The target is a DUF6573 family protein from Castellaniella.

Target sequence: MNTYEVGHGNRLSSRAQAIRDGRLIDITRQAGRVGFRVPVAITRAAWQDCVEWADTTASHETEDCRLHDLLRELNERAVLASELDPEGVALMRFYRVPAGAEHTVAEVTTLALHSGMDEHDMPIITISLAGEADYSAA

Starting binder sequence: DYSFLNKLSQKQYFRSILFLYAVMGMEELREKFGFTDEQAQEALEIAKKEGSPKVYELLKKRFREAGFKVKD

Co-folded model of the target and the binder:
């Protein structure tokens, strides 16, 4: 039972608890602005790799722009560039300047987009680094 | 181009349809990608087997709203 032993009636889902615990970051609002039609969350590791910026003089504006660029590219390219696997994971090569880099050259990383259903049988998306285990809130 | 859908197992196909639903509207599937009524019907039959009643009804409603002719 992955509902923290509380039963199914009024429990937080594994996904909701992961968001509460900071293992997933809810980005549904931002995703909706670029065309995603379902709730979207991103793992802390993918956030740190692609969104978070270490420059202490940088504003929230930098992270907002990085998140927007990530979501827009995934939304626009996923259908055209994704490679499917049996578990419904789309793998996407994504270019970004790594956090804290002294260079302005974008470097590739591979993101995984997990399509699935939540505990209410509604579609959701989770974004992670490729190879991340078991952030299955769905 | 989404011809890769013809190579998928039913589970892969269902997950791909959920993904496409999540990132685009059913109108775009019809208008830009040429999705046919037959393909929409196939997606719904697979959603009945691999998904849930709620997802099936959601997709059916969305396909019909986009102009696809699909059966119950």
């Amino acid at each position: 039972m992955n509902t923290y032993e509380v039963g199914h009636g009024n429990r937080l889902s594994s996904r909701a608890q992961a968001i509460r615990d900071g293992r997933l970051i809810d980005i549904t609002r931002q995703a909706g602005r670029v065309g995603f039609r379902v709730p979207v969350a991103i793992t802390r590791a993918a956030w740190q790799d692609c969104v978070e910026w270490a420059d202490t003089t940088a504003s929230h504006e930098t992270e907002d722009c990085r998140l927007h660029d990530l979501l827009r590219e995934l939304n626009e390219r996923a259908v055209l560039a994704s490679e499917l696997d049996p578990e419904g994971v789309a793998l996407m090569r994504f270019y970004r300047v790594p956090a804290g880099a002294e260079h302005t050259v974008a470097e590739v990383t591979t993101l995984a987009l997990h399509s699935g259903m939540d505990e209410h049988d509604m579609p959701i998306i989770t974004i992670s680094l490729a190879g991340e285990a078991d952030y299955s809130a769905a | 181009d989404y011809s890769f859908l013809n190579k998928l197992s039913q589970k892969q196909y269902f997950r791909s349809i959920l993904f496409l639903y999540a990132v685009m509207g059913m109108e775009e599937l019809r208008e830009k990608f040429g999705f046919t009524d037959e393909q929409a019907q196939e997606a719904l039959e697979i959603a009945k087997k691999e998904g849930s009643p709620k997802v099936y009804e959601l997709l059916k409603k969305r396909f019909r709203e986009a102009g696809f002719k699909v059966k119950d």

All structures and binding effects described here were inferred by computation, and none was observed experimentally.

## Variant 1: S52L

In the starting design, which served as the first baseline, the binder's loop residue S52 rested against target D121. Changing it to leucine was predicted to be strongly deleterious. No reliable binding arrangement emerged, but a small polar side chain may suit the neighboring acid better than a larger, nonpolar one.

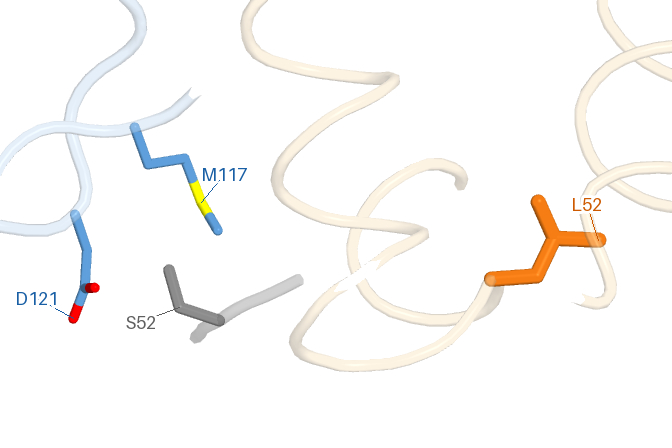
S52L overlaid on the baseline pose near target M117 and D121, with the old side chain gray, the new one orange and target residues blue. In every panel, a dashed line is a polar contact in that particular model; the text follows the consensus of the predictions, so the two can differ.

## Variant 2: A22E

Binder A22, in helix 2, lay against target V38 and I125 and shared a backbone-to-backbone hydrogen bond with R37. With glutamate here, the design scored far below the baseline and could not be placed on the target with confidence. Burying a longer, charged side chain among nonpolar residues was probably costly.

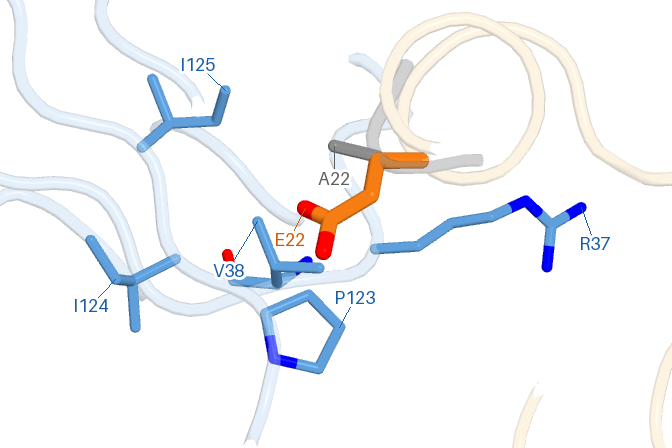
A22E overlaid on the baseline pose, with target R37, V38, P123 and I125.

## Variant 3: R15S/L18P/V23A

Three residues of the binder's helix 2 changed together. R15 had hydrogen-bonded to target S115, L18 had touched G116 and P123, and V23 had met F36 while its backbone bonded to N75. The combination was predicted to be highly deleterious, and the modelled complex was uncertain. Proline may have disrupted the helix, although its effect could not be separated from the two truncations.

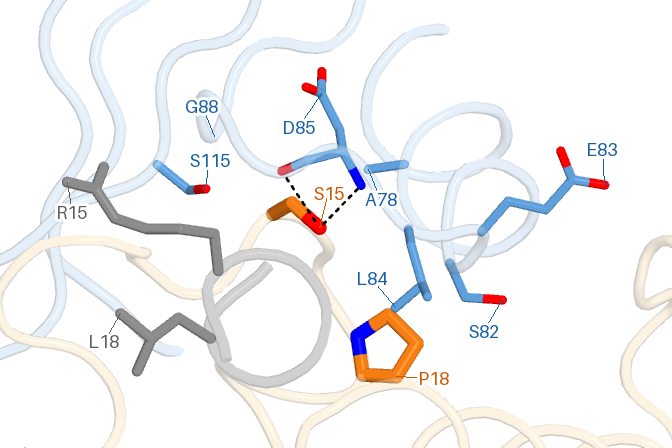
R15S and L18P, with target residues including L84, G88 and S115.

## Variant 4: Y21F

This change removed only the hydroxyl of binder Y21, a helix 2 residue in contact with target V38 and P123. The variant scored below the baseline and gave no dependable pose. The hydroxyl therefore seemed useful, though the baseline contacts showed no hydrogen bond to explain why.

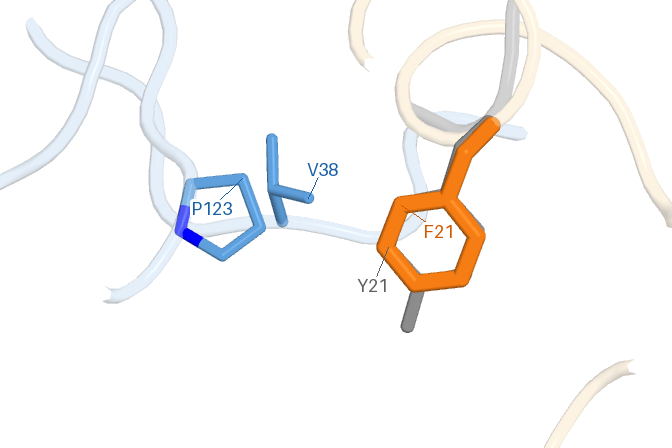
Y21F beside target V38 and P123.

## Variant 5: A22Y

Tyrosine replaced binder A22, putting an aromatic ring where a methyl group had met target V38 and I125. The change was predicted to be deleterious, and the binder's placement was unresolved. Together with the larger penalty for glutamate, this suggested a site with little room and even less tolerance for a negative charge.

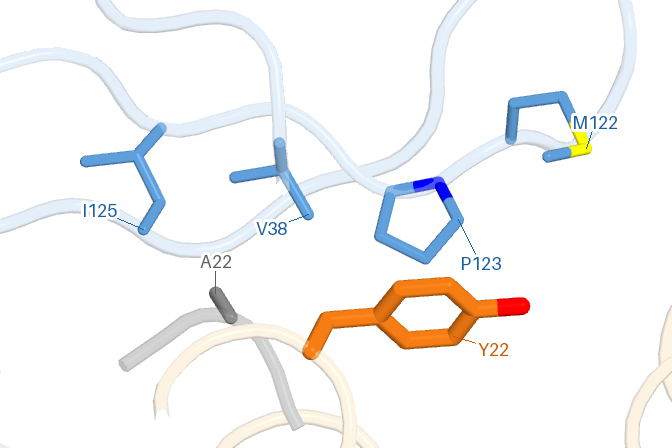
A22Y with target V38, M122, P123 and I125.

## Variant 6: Q12L/A22T/G25D

In the baseline, binder Q12 touched target P86, A22 sat against V38 and I125, and the loop residue G25 grazed R37. Changing all three gave a design that scored below the baseline, with no trustworthy model of the complex. Threonine may have crowded position 22, but the other changes could also have contributed.

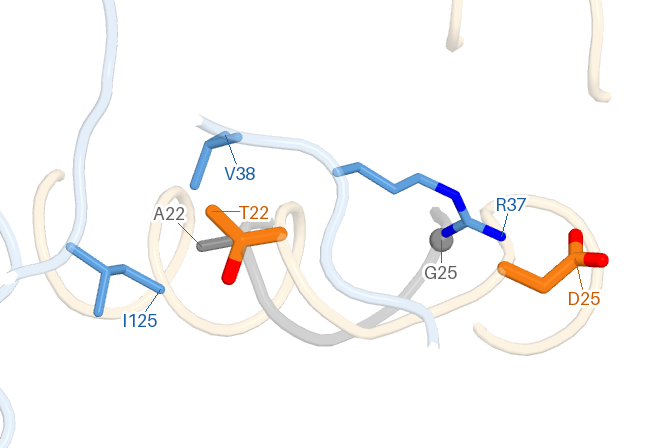
A22T and G25D near target R37, V38 and I125.

## Variant 7: L8F/V55K/L58M

The binder's loop residue L8 had no consistent target contact, whereas V55 and L58, in helix 5, leaned on target M117 and P123 respectively. This variant scored far below the baseline and lacked a convincing pose. One possible cause among the three changes was the lysine, which put a charge into a nonpolar contact.

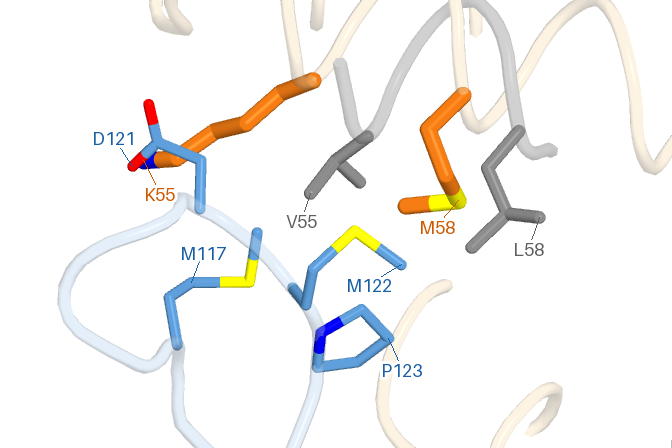
V55K and L58M with target M117, D121, M122 and P123.

## Variant 8: Q10D

Binder Q10, near the start of helix 2, made no lasting contact with the target. Aspartate here was predicted to be beneficial, and the variant became the baseline.

D10 made no lasting contact either, but the interface shifted. Binder R15 gained a hydrogen bond to the backbone of target P86, while its own backbone lost one to S115. Binder V23 and K54 reached target V79 and M122, and binder L18 and F19 withdrew from target G116 and L113. Aspartate often stabilizes the amino end of a helix, so the benefit may have been indirect.

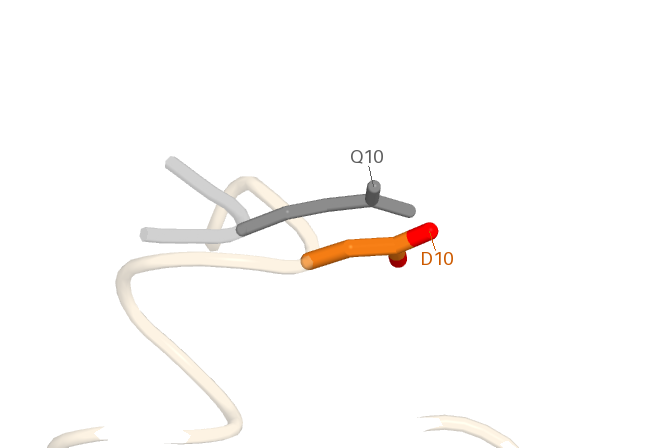
Q10D, with no target residue close enough to be drawn.

## Variant 9: Y2L/E45D/E50R

None of these binder residues had steadily touched the target: Y2 lay in a loop, and E45 and E50 in helix 4. The variant scored above the baseline, and all three changes were carried forward with Q10D.

L2 brushed target S82, while D45 and R50 stayed off the interface. Binder F19 regained target L113, but binder F14 and V23 lost target M117 and V79. These mixed shifts neither explained the gain nor tied it to one change.

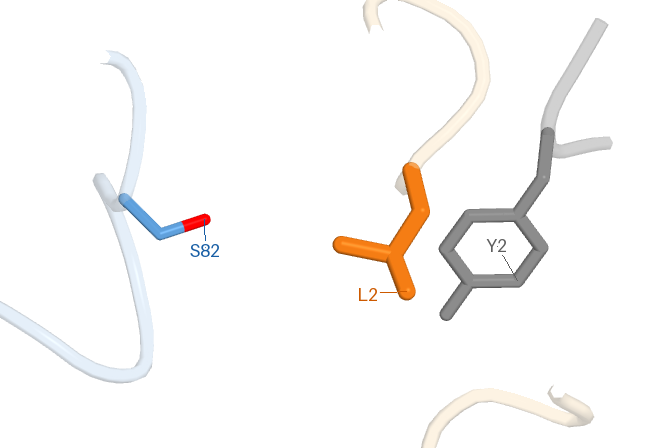
Y2L near target S82, with the previous binder overlaid on the new pose.

## Variant 10: M24G

Binder M24, at the end of helix 2, touched target V79 and hydrogen-bonded through its backbone to R37. Removing its side chain was predicted to be deleterious. G24 only skimmed target G35 and R37, and the hydrogen bond was gone. Binder V23 and E28 now met target V79, and binder Y21 met target P123, evidently without compensating. Glycine probably loosened the helix end as well as removing a nonpolar contact.

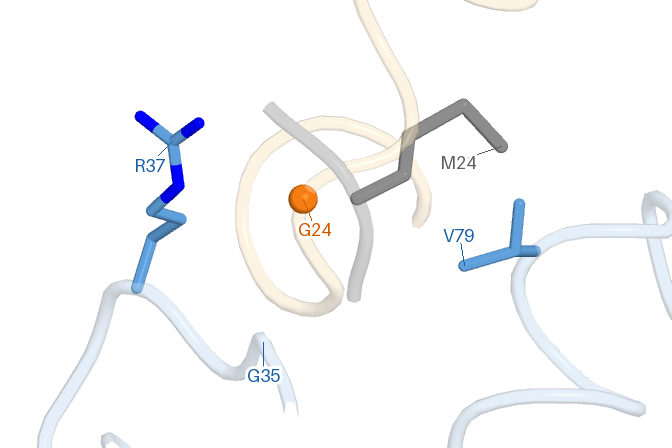
M24G with target G35, R37 and V79.

## Variant 11: L2P/R15L/F19Y

Binder L2 lightly touched target S82, R15 lay against E87, and F19 filled a pocket formed by target A78, S82, L84, L113, S115 and I125. The triple change scored far below the baseline, leaving the binding geometry undetermined. A hydroxyl may have been hard to bury in this largely nonpolar pocket, though the loss of arginine or the new proline could also have mattered.

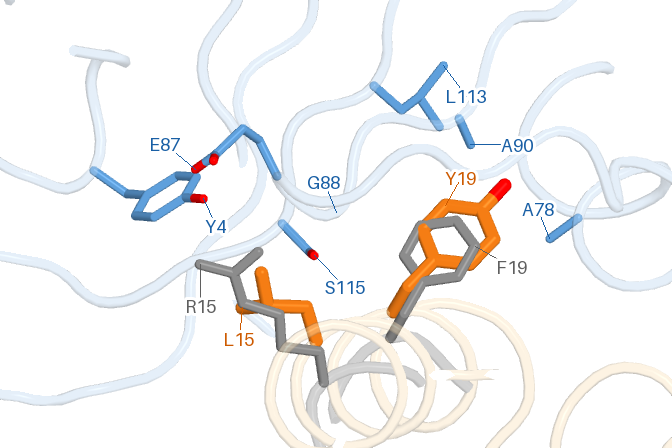
F19Y and R15L with target residues including A78, E87, L113 and S115.

## Variant 12: F4N/F19L/Y21K

Three aromatic binder residues were replaced: F4 in helix 1, which touched target E83, F19 in the pocket, and Y21, which lay against target R37 and V38. The predicted effect was strongly deleterious, and no credible complex was obtained. Leucine may have underfilled the pocket, and lysine may have been repelled by target R37, but neither was tested alone.

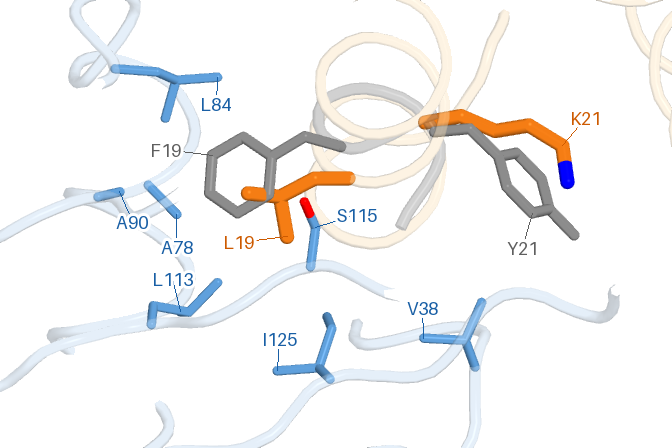
F19L and Y21K with target residues including V38, A78, L84, L113 and I125.

## Variant 13: R15L/Y21F/V23I

Before these changes, binder R15 contacted target E87, Y21 contacted R37 and V38, and V23 touched F36 and A78 with a backbone hydrogen bond to N75. The variant scored far below the baseline.

L15 still met target E87, and I23 kept its contacts and added V79, but F21 retained only V38. Elsewhere, binder K54 lost its hydrogen bond to the backbone of target H120, while binder Q12 and F14 gained target P86 and M117. The extra packing apparently did not offset the losses. The result agreed with Y21F alone, without assigning the whole penalty to it.

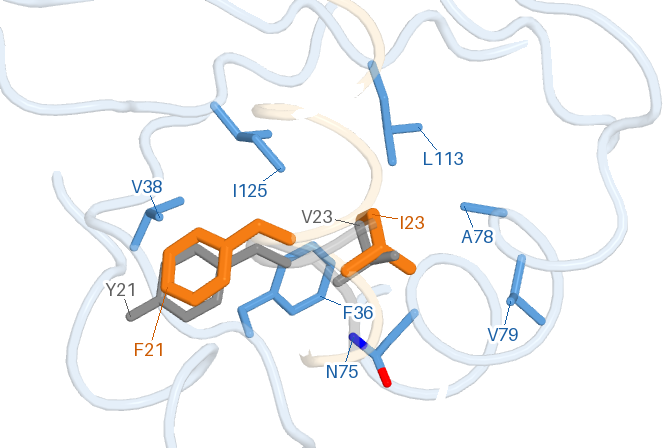
V23I and Y21F with target residues including F36, V38, N75, A78 and V79.

## Variant 14: Y21E

Glutamate took the place of binder Y21, which had rested on target R37 and V38. This single change was predicted to be highly deleterious, and it yielded no reliable pose. Although an acid could in principle pair with target R37, the site appeared to prefer tyrosine's broad ring together with its hydroxyl.

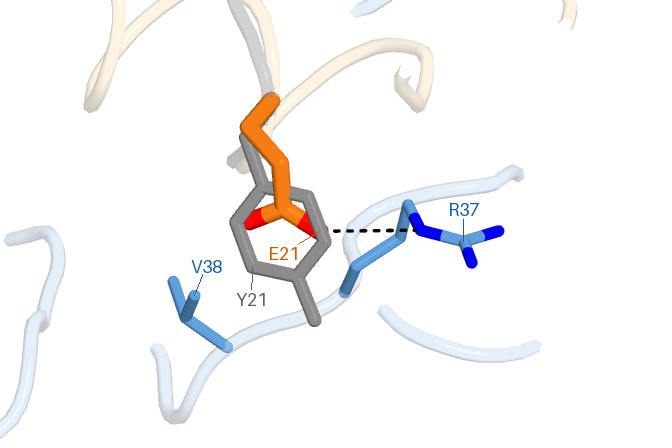
Y21E beside target R37 and V38.

## Variant 15: F4T/F19V/E27Y

Binder F4 had touched target E83, F19 had occupied the pocket, and E27, in helix 3, had formed a salt bridge with target R37. Together the changes scored far below the baseline. T4 merely grazed target S82, V19 reached only S115, and Y27 had no stable partner, although binder V23 gained packing against target N75. The emptied pocket and the broken salt bridge were both plausible causes.

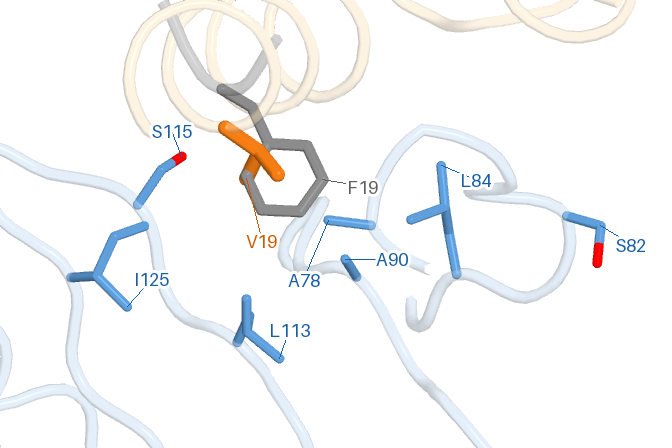
F19V among target A78, S82, L84, A90, L113, S115 and I125.

## Variant 16: L58I

Binder L58, which pressed against target P123 from helix 5, was changed to its isomer isoleucine. The change was predicted to be strongly deleterious. I58 touched target M122 instead, and binder Y21 lost target R37, while binder Q12 and F19 gained target P86 and A90. Branching closer to the backbone may have altered how the binder sat, suggesting that shape mattered here as well as hydrophobicity.

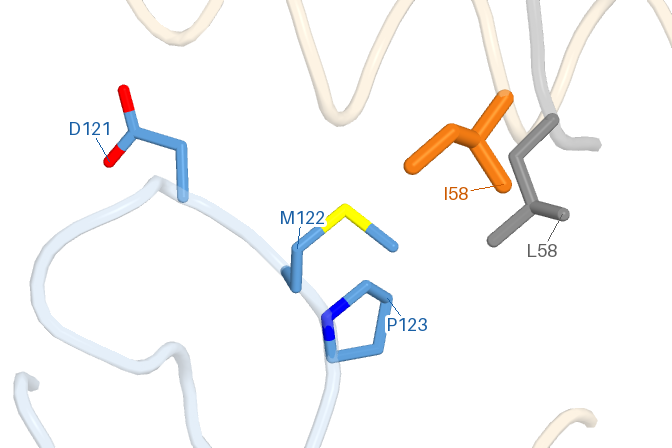
L58I with target D121, M122 and P123.

## Variant 17: R15F/S16V/S52L

In the baseline, binder R15 lay against target E87, while S16 and S52 made only glancing contact with target L84 and D121. The combination scored far below the baseline.

F15 spread over target L84, G88, A90 and S115, V16 still only brushed L84, and L52 met M117. Binder K11 gained a salt bridge with target E87, and binder L20 reached target V79. However, binder F4 and F19 lost target E83 and L84, and the backbone of binder M24 no longer bonded to target R37. The added nonpolar bulk may have made its contacts at the expense of more valuable ones.

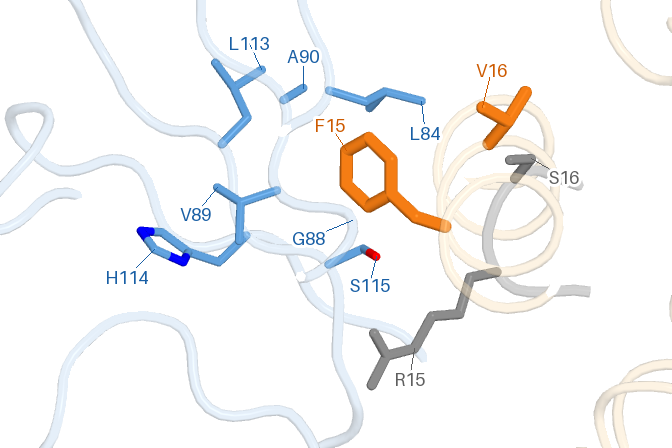
R15F and S16V with target residues including L84, G88, A90 and S115.

## Variant 18: R62K

Binder R62, in helix 5, had no persistent contact with the target. Lysine in its place was predicted to be beneficial and was kept. K62 preserved the positive charge and likewise stayed off the interface, so the contacts offered no explanation.

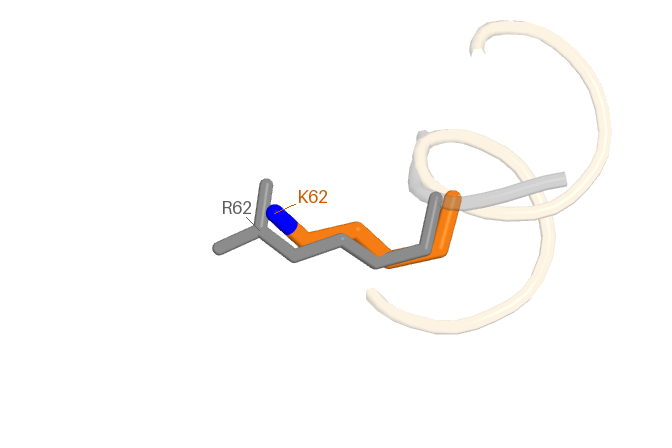
R62K, with no target residue near enough to be shown.

## The final design and the target's preferences

The best design was variant 18, which carried Y2L/Q10D/E45D/E50R/R62K. It scored far above the start and had a confidently predicted interface.

Final binder sequence: DLSFLNKLSDKQYFRSILFLYAVMGMEELREKFGFTDEQAQEALDIAKKRGSPKVYELLKKKFREAGFKVKD

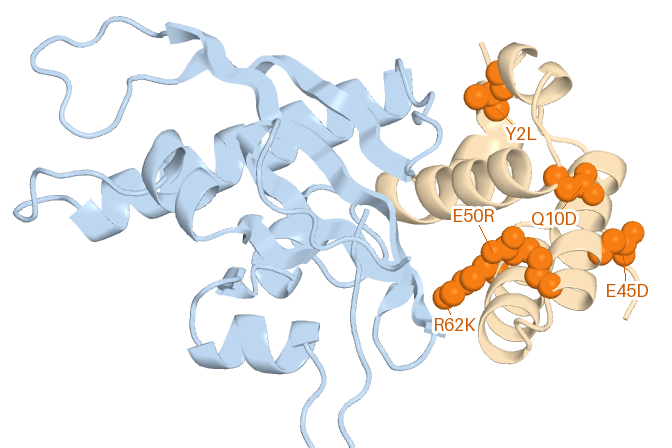
The whole final complex, with the target pale blue, the binder pale orange and side chains that differ from the start as orange spheres.

The predictions favored an interface built on the binder's helix 2. Its preferred side chains were phenylalanine at 19 for the pocket around target A78, L84, L113 and I125, tyrosine at 21 against target R37 and V38, a small alanine at 22 against target V38 and I125, and nonpolar residues at 23 and 24 against target F36, A78 and V79. Target R37 was a polar anchor, held by the backbones of binder A22 and M24 and by the acidic E27. Binder R15 and V23 added hydrogen bonds to target P86 and N75. In helix 5, the favored design kept K54 bonded to the backbone of target H120, valine at 55 on target M117, and leucine at 58 on target P123.

Single changes supported the preferences at binder positions 21, 22, 24 and 58, and serine over leucine at 52. The others rested on combined changes or modelled contacts alone. The predictions disfavored bulk or negative charge at 22, glycine at 24, and even the conservative Y21F and L58I, as well as every combination that replaced R15 or F19. They favored leaving the central contacts intact and making changes at the edge of the interface or away from it.